# Antibody contacts on a SpoVT-AbrB domain-containing protein

The surface covered by the binder comprised a short helix with exposed hydrophobic side chains, an acidic stretch just beyond it, and a neighbouring strand and loop. It belonged to a SpoVT-AbrB domain-containing protein from Bacillaceae, and the binder was an antibody Fv. Structures and changes in binding alike were computational predictions, and none was measured.

Target sequence: MKKGPFFVKIWSNGQVMIPSYIRKKLNIQSGERVIVRTDGRTIQLMKNDSSTFENETIISSKGTVTIPSEIRNLCDIDVGEKLKIDWNEAMQKITFSLPDHMSTLSS

Starting design: VH: QVQLQESGPGLVKPSQTLSLTCSFSGFSLSTKHVSVGWIRQPSGKGLEWLAHIKYDDSKYYNPSLKSRLTISKDTSKNQVSLKITSVTAADTAVYFCAHSGPRSGGFAYWGQGTLVTVSS VL: DIQMTQSTSSLSASVGDRVTITCRASQSIISILNWYQQKPGKAVKLLIYYASELQSGVPSRFSGSGSGTDYTLTISSLQQEDFATYFCQQKGPSTMTFGQGTKLEIK

Structure prediction before any mutation:
Amino acid sequence: MKKGPFFVKIWSNGQVMIPSYIRKKLNIQSGERVIVRTDGRTIQLMKNDSSTFENETIISSKGTVTIPSEIRNLCDIDVGEKLKIDWNEAMQKITFSLPDHMSTLSS
Amino acid sequence: QVQLQESGPGLVKPSQTLSLTCSFSGFSLSTKHVSVGWIRQPSGKGLEWLAHIKYDDSKYYNPSLKSRLTISKDTSKNQVSLKITSVTAADTAVYFCAHSGPRSGGFAYWGQGTLVTVSS
Amino acid sequence: DIQMTQSTSSLSASVGDRVTITCRASQSIISILNWYQQKPGKAVKLLIYYASELQSGVPSRFSGSGSGTDYTLTISSLQQEDFATYFCQQKGPSTMTFGQGTKLEIK
């Protein structure tokens, strides 16, 4: 049984895999539209968001999503970096973060 | 250690072009996701972002001033330049350059600023 | 463009006080929120980035919070050296905007 924590690599075209466990838990299917958001430190994917966001992407047949280049630039994400994935079933939200942007430096 | 220093003409006449240079040390503009920005502050007023330039030569300008601004870099000289055309008294301010490093989120290092006065 | 409003231009406080400075964005979409300190004769200092991350070398009495449109900088116990002007700043994909500043004065 897959439980986490999940980590995924970002590829040169901005693609990241959503792990199959998370896709099953959130009932995410290929061709589904998702909204991509950022606060500059985390990247959030949301299903069926009724907001005014224009950053939409489509889940590929292999369960990947493309992170827009503006968002990658805001977050300073390089090709080949590993992203931590968290998810919230109630909110239907997936969150990617760089591990070194997490508050692991609590004194 | 990261250090930045602005240099400029001090006094500029109206309608002329203001030219500013930021000379820096302790980092290179060839480093991925490094950027240098220009910010100004009129006396007794707030900070106004003017422009910034990134390691890959991408340039970003304050939309209200874009037609008058030109930013450029010389990576081999560790310099970033800003030109402001057709200056008026409203361009009188202290001008700062500042550095943003990879994943810093903001301008972590600032120069001391240089005063430019536009006066006939 | 996103406007940043600091509704209080000047604030008086005593050493030891808990001080909160607020900043409101005109919209909440994609932005990074930073806080800066400015003192006469000193270089401008980054205090907080990504709304809540403490910059290296900044005392732990400074903290930031907020999301969406409403952000705060808090000084938990004001020190003599904290009397300065404080600016919030948003960083979007292509532009940046500072708040007008809040001057913190000795009472």

Binder residues are marked HC (heavy chain) or LC (light chain), and unmarked residues belong to the target. Numbering is sequential along each chain and follows no antibody scheme. Each mutant was made from the template, the best design up to that point.

At the start, HC His33 and HC Arg103 faced the acidic stretch, the arginine forming salt bridges with Glu81 and Asp100. LC Pro93 rested on Glu70 and Leu74 in the helix, and LC Ile32 bridged Leu74 and Gly40. LC Tyr50 covered Gly40 and Arg41, while LC Glu53 paired with Arg41.

## The acidic stretch and the Arg41 loop

Mutating HC histidine 33 to phenylalanine made computed binding go up. In CDR-H1, the histidine had lain against Asp76 and hydrogen-bonded to Asp78. Phenylalanine gave up that bond and rested on both residues. The pose shifted, HC Lys32 gained a salt bridge with Asp78, and LC Pro93 left Leu74. Broader packing and the new charge pair probably outweighed the losses. This mutant became the template.

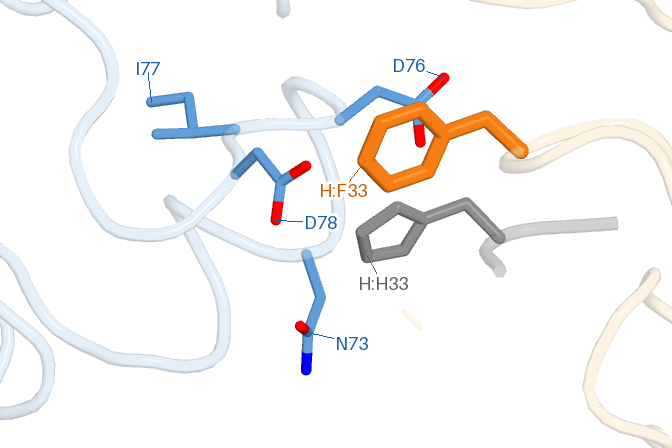
HC histidine 33 to phenylalanine near Asp76 and Asp78, with the old side chain gray, the new one orange and target residues blue. The close-ups each come from a single predicted structure, whose polar contacts are dashed; the discussion ignores those that don't recur across predictions.

When HC arginine 103 to histidine was combined with LC lysine 91 to aspartate, computed binding went down sharply. The CDR-H3 arginine had bonded to Asp76 and Glu81, whereas the CDR-L3 lysine only grazed Leu74. The mutant could not be placed reliably, so its contacts were unknown. Both mutations removed positive charge, plausibly a disadvantage against an acidic surface, but their effects could not be separated.

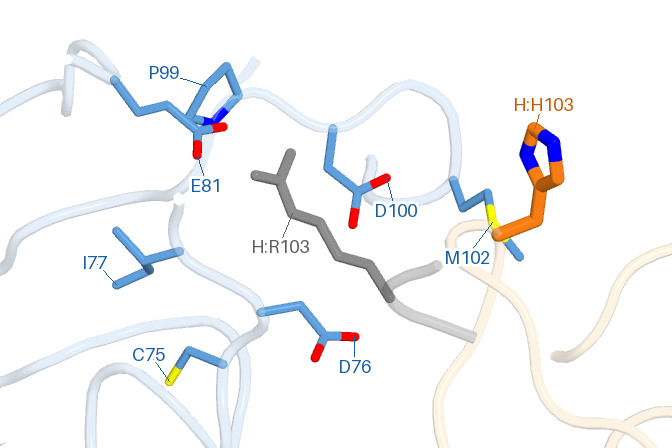
HC arginine 103 to histidine near Asp76 and Glu81, with the mutant laid onto the earlier pose.

HC phenylalanine 33 to tyrosine, together with LC serine 52 to threonine, left computed binding about the same. Tyrosine kept the ring's packing and added hydrogen bonds to Asp78 and to the backbone of Ile77 and Asp78. However, threonine lost the serine's hydrogen bond to Arg41, and HC Lys32 no longer pressed against Asp78. Gains and losses may have cancelled, and neither mutation was kept.

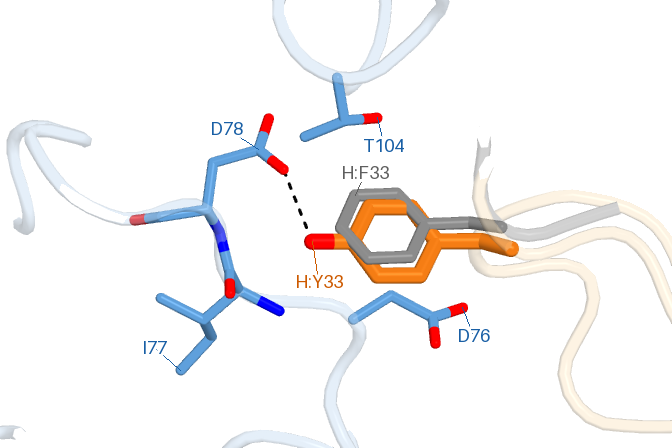
HC phenylalanine 33 to tyrosine beside Asp76, Ile77 and Asp78.

With LC tyrosine 50 to arginine, in CDR-L2, computed binding held level. Arginine covered Gly40 and Arg41 as the ring had and, in a shifted pose, hydrogen-bonded to the Gly40 backbone. Placing a positive charge near Arg41 may have offset that bond. The template retained tyrosine.

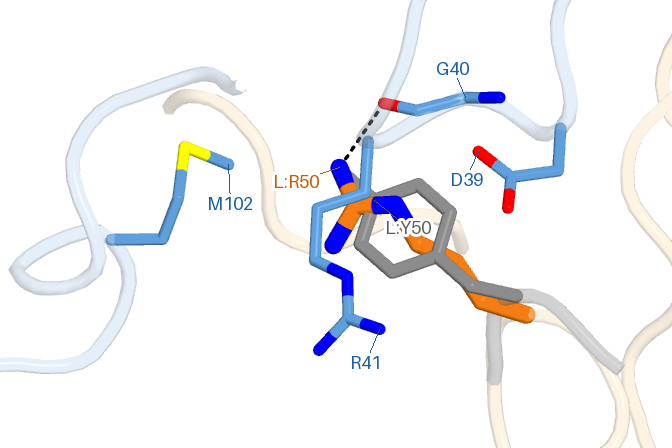
LC tyrosine 50 to arginine beside Gly40 and Arg41.

## The strand and the margins of the site

After LC isoleucine 29 was changed to leucine, computed binding went up. This CDR-L1 position had made no stable contact, but leucine lay against Arg37 and formed a backbone-to-backbone hydrogen bond with Thr38. Elsewhere, HC Arg103 gained a bond to the Cys75 backbone and LC Lys91 settled against Leu74. Moving the side-chain branch away from the main chain may have helped the loop approach the strand in this template. The mutation was carried forward.

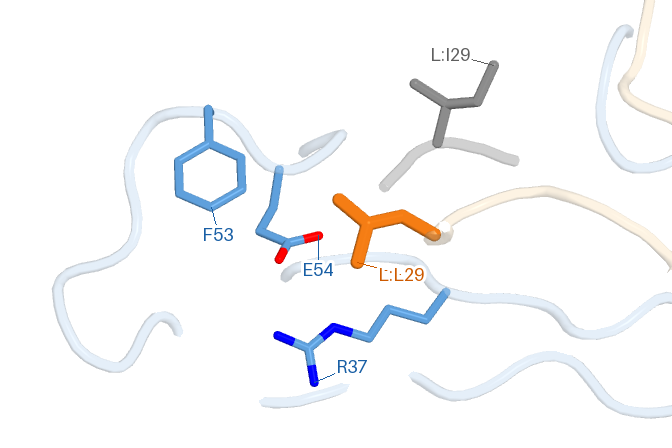
LC isoleucine 29 to leucine near Arg37, Phe53 and Glu54.

HC proline 102 to aspartate sent computed binding down. Proline had only brushed Asp76 and His101, and aspartate found no lasting partner. HC Lys54 and HC Tyr55 gained contacts with Asp76, but the backbone of HC Arg103 lost its bond to that residue, and HC Phe33 left Asp78. Proline may have held CDR-H3 in a useful shape, and a negative charge was probably ill suited to these acidic surroundings.

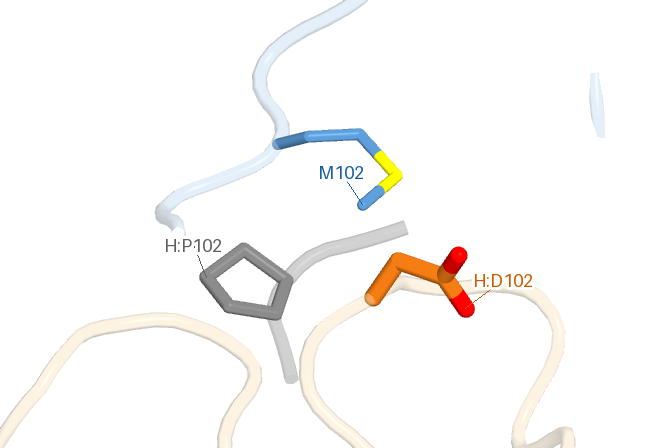
HC proline 102 to aspartate near Met102 of the target, with the old binder laid onto the new pose.

The next mutant paired HC serine 104 to methionine with LC leucine 33 to phenylalanine, and computed binding went up. Neither position touched the target consistently before or after, so the contacts did not explain the gain. An indirect effect on loop shape was possible, although neither mutation could be credited alone. Both entered the template.

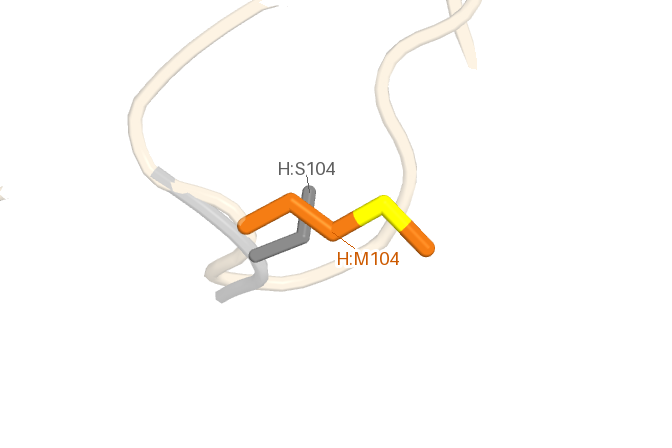
HC serine 104 to methionine, with no target residue close enough to be drawn.

Reverting LC leucine 29 to isoleucine made no appreciable difference to computed binding. Both isomers now lay against Arg37 and Asn55 and made the backbone bond to Thr38. In this template, pairing with the strand apparently did not require leucine, which was nevertheless retained.

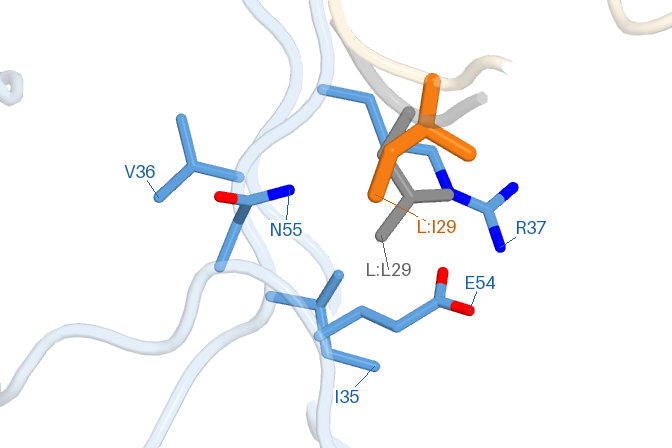
LC leucine 29 to isoleucine beside Val36, Arg37 and Asn55.

For HC lysine 54 to histidine, in CDR-H2, computed binding was essentially unchanged. Lysine had made only glancing contact with Asn73, and histidine made none that persisted. There seemed to be little to lose at this position, and the template stayed as it was.

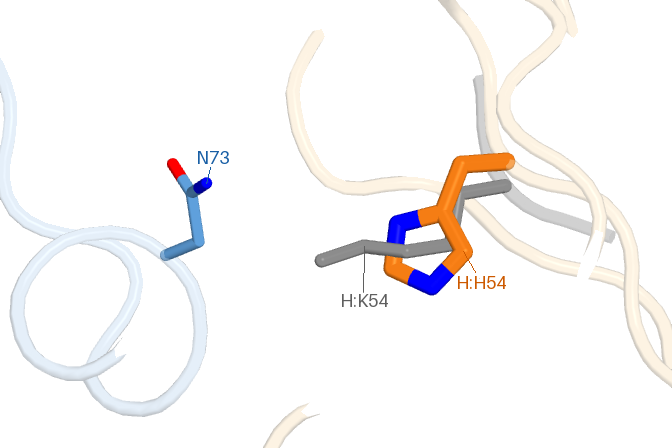
HC lysine 54 to histidine near Asn73.

## The helix face

Changing LC proline 93 to leucine brought computed binding down. The CDR-L3 proline had rested on Glu70, whereas leucine also reached Ile71 and Leu74. This wider hydrophobic contact did not account for the decline. Because its ring restricts the backbone, proline may have contributed more through loop shape than through burial.

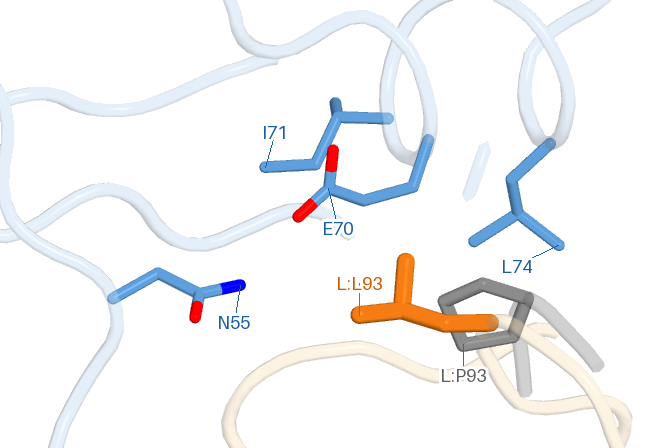
LC proline 93 to leucine beside Glu70, Ile71 and Leu74.

In a mutant carrying both LC isoleucine 30 to leucine and LC proline 93 to asparagine, computed binding went down. Asparagine met Asn73 and Leu74 and hydrogen-bonded to the backbone of Glu70 and Leu74. Leucine kept the isoleucine's contacts with Glu70 and Ile71 but lost Thr38 and Asn55. The backbone bonds from LC Leu29 and LC Ser31 to Thr38 also disappeared. New bonds to the helix apparently failed to compensate for release of the strand, though either mutation could have been responsible.

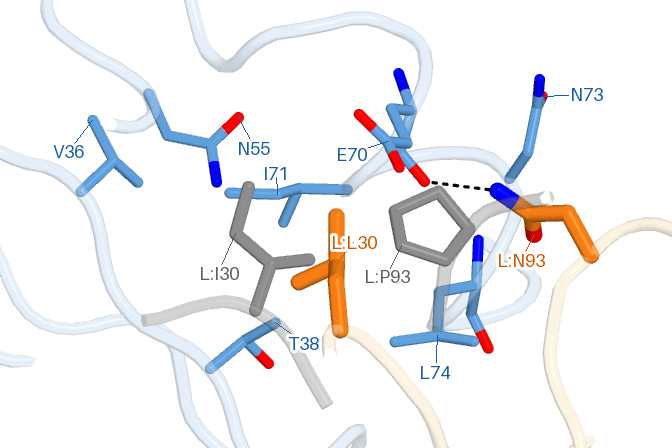
LC isoleucine 30 to leucine and LC proline 93 to asparagine near Thr38, Asn55, Glu70 and Leu74.

## The Asp76 loop and the adjoining helix

HC arginine 103 to leucine, made alongside LC leucine 29 to isoleucine, drove computed binding far down. Arginine had bonded to the backbone of Cys75 and Asp76, paired with Glu81 and lain against Leu98 and His101. Leucine preserved only the bond from its own backbone to Asp76, and CDR-L1 lost its backbone bonds to Thr38. Since the LC reversion alone had been neutral in this template, loss of the arginine was the likelier cause.

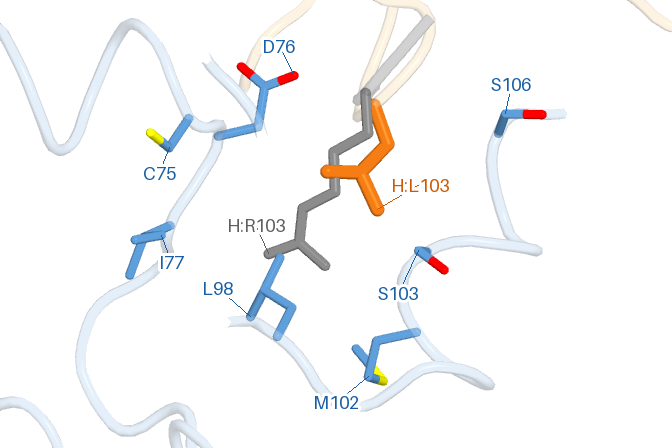
HC arginine 103 to leucine near Cys75, Asp76 and Leu98.

Mutation of HC lysine 32 to histidine left computed binding about where it had been. The salt bridge with Asp78 gave way to a faint contact, suggesting that this charge pair contributed little in the current template. The mutation was not adopted.

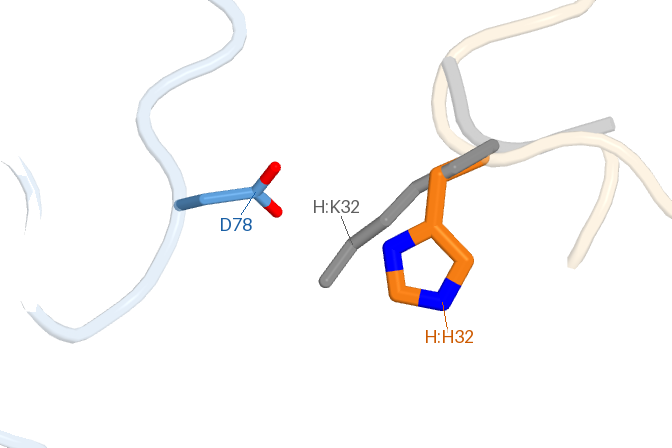
HC lysine 32 to histidine beside Asp78.

With HC arginine 103 to tryptophan, computed binding went down steeply. Tryptophan still bonded to the Cys75 backbone and, through its own backbone, to Asp76, and it lay against Asp76, Pro99 and His101. The Glu81 salt bridge was gone, however, and CDR-L1 again lost its backbone bonds to Thr38. Neither aromatic bulk nor new bonds to Asn73 from HC Lys54 and LC Pro93 appeared to replace what arginine had supplied.

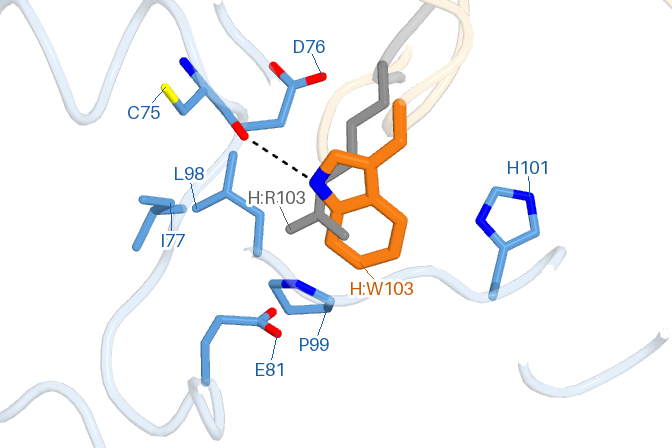
HC arginine 103 to tryptophan among Cys75, Asp76, Glu81, Pro99 and His101.

On changing LC proline 93 to methionine, computed binding went down. Like leucine, methionine extended the contact from Glu70 to Ile71 and Leu74. Meanwhile, LC Leu29 lost Arg37 and its bond to Thr38, and LC Ile30 drew away from Thr38. Every mutant lacking this proline had touched more of the helix from that position yet fared worse, consistent with a role in shaping the loop.

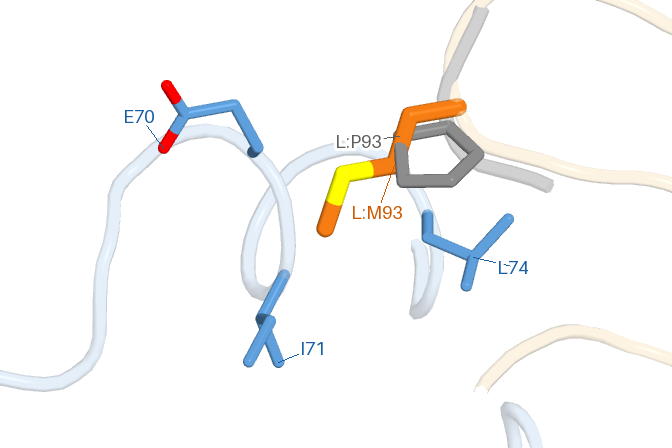
LC proline 93 to methionine beside Glu70, Ile71 and Leu74.

Combining HC phenylalanine 33 to arginine with HC arginine 103 to asparagine made computed binding go down. In a shifted pose, the new arginine left the ring's contacts with Ile77 and Asp78 and took over bonding to Glu81 and the Asp76 backbone. Asparagine reached only His101. HC Lys32 switched from Asp78 to Glu81 and HC Lys54 paired with Asp76, but LC Leu29 lost Arg37 and Thr38. Positive charge supplied from other loops thus seemed an incomplete substitute for the template's arrangement.

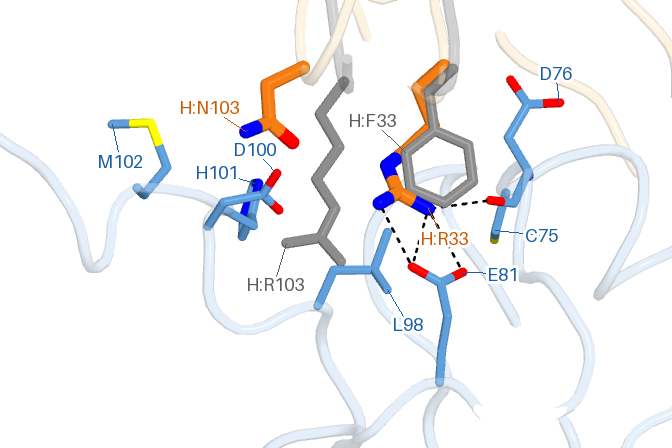
HC phenylalanine 33 to arginine and HC arginine 103 to asparagine near Asp76, Glu81 and His101, with the old binder laid onto the new pose.

HC arginine 103 to methionine took computed binding down. Methionine kept the bond from its own backbone to Asp76 and the contact with Leu98, but lost Glu81, His101 and the bonds to the target backbone. Its flexible, unbranched chain may have mimicked the stem of arginine, which could explain a smaller decline than with tryptophan or leucine, but it lacked the charged, hydrogen-bonding tip.

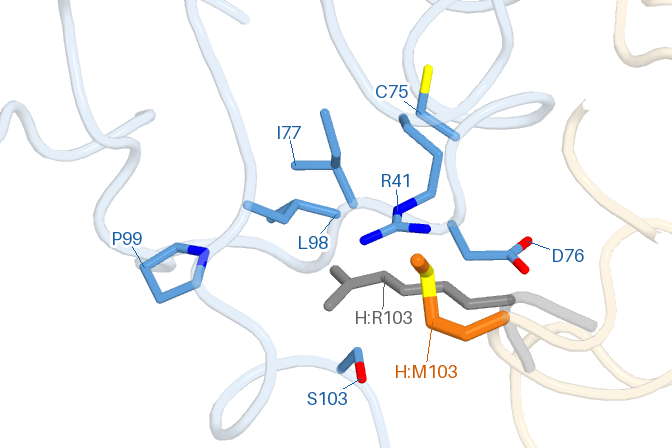
HC arginine 103 to methionine near Cys75, Asp76 and Leu98.

## The interface as a whole

The best design carried HC histidine 33 to phenylalanine, HC serine 104 to methionine, LC isoleucine 29 to leucine and LC leucine 33 to phenylalanine. Its computed binding was far above that of the starting design, and its interface was predicted with confidence.

Final design: VH: QVQLQESGPGLVKPSQTLSLTCSFSGFSLSTKFVSVGWIRQPSGKGLEWLAHIKYDDSKYYNPSLKSRLTISKDTSKNQVSLKITSVTAADTAVYFCAHSGPRMGGFAYWGQGTLVTVSS VL: DIQMTQSTSSLSASVGDRVTITCRASQSLISIFNWYQQKPGKAVKLLIYYASELQSGVPSRFSGSGSGTDYTLTISSLQQEDFATYFCQQKGPSTMTFGQGTKLEIK

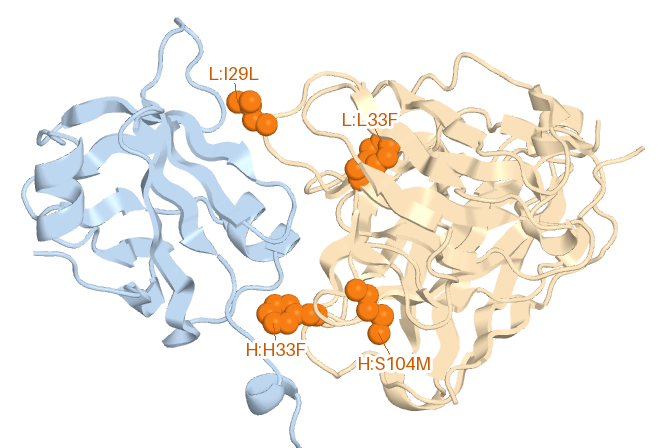
The whole final complex, with the target pale blue, the binder pale orange and side chains that differ from the start as orange spheres.

Against the acidic stretch, the predictions favored arginine at HC 103, where it engaged both Glu81 and the backbone of Cys75 and Asp76. At HC 33 they favored phenylalanine, with tyrosine apparently tolerated. At the strand and helix they favored CDR-L1 backbone bonding to Thr38, with leucine or isoleucine at LC 29 and proline at LC 93. LC Ile30 and LC Ile32 supplied hydrophobic contact with the helix. HC Met104 and LC Phe33 helped as a pair without stable contacts of their own, while HC 32 and HC 54 tolerated histidine and LC 50 tolerated arginine.

The predictions disfavored replacing HC Arg103 or LC Pro93, placing aspartate at HC 102, and gaining local contacts at the expense of backbone pairing with the strand.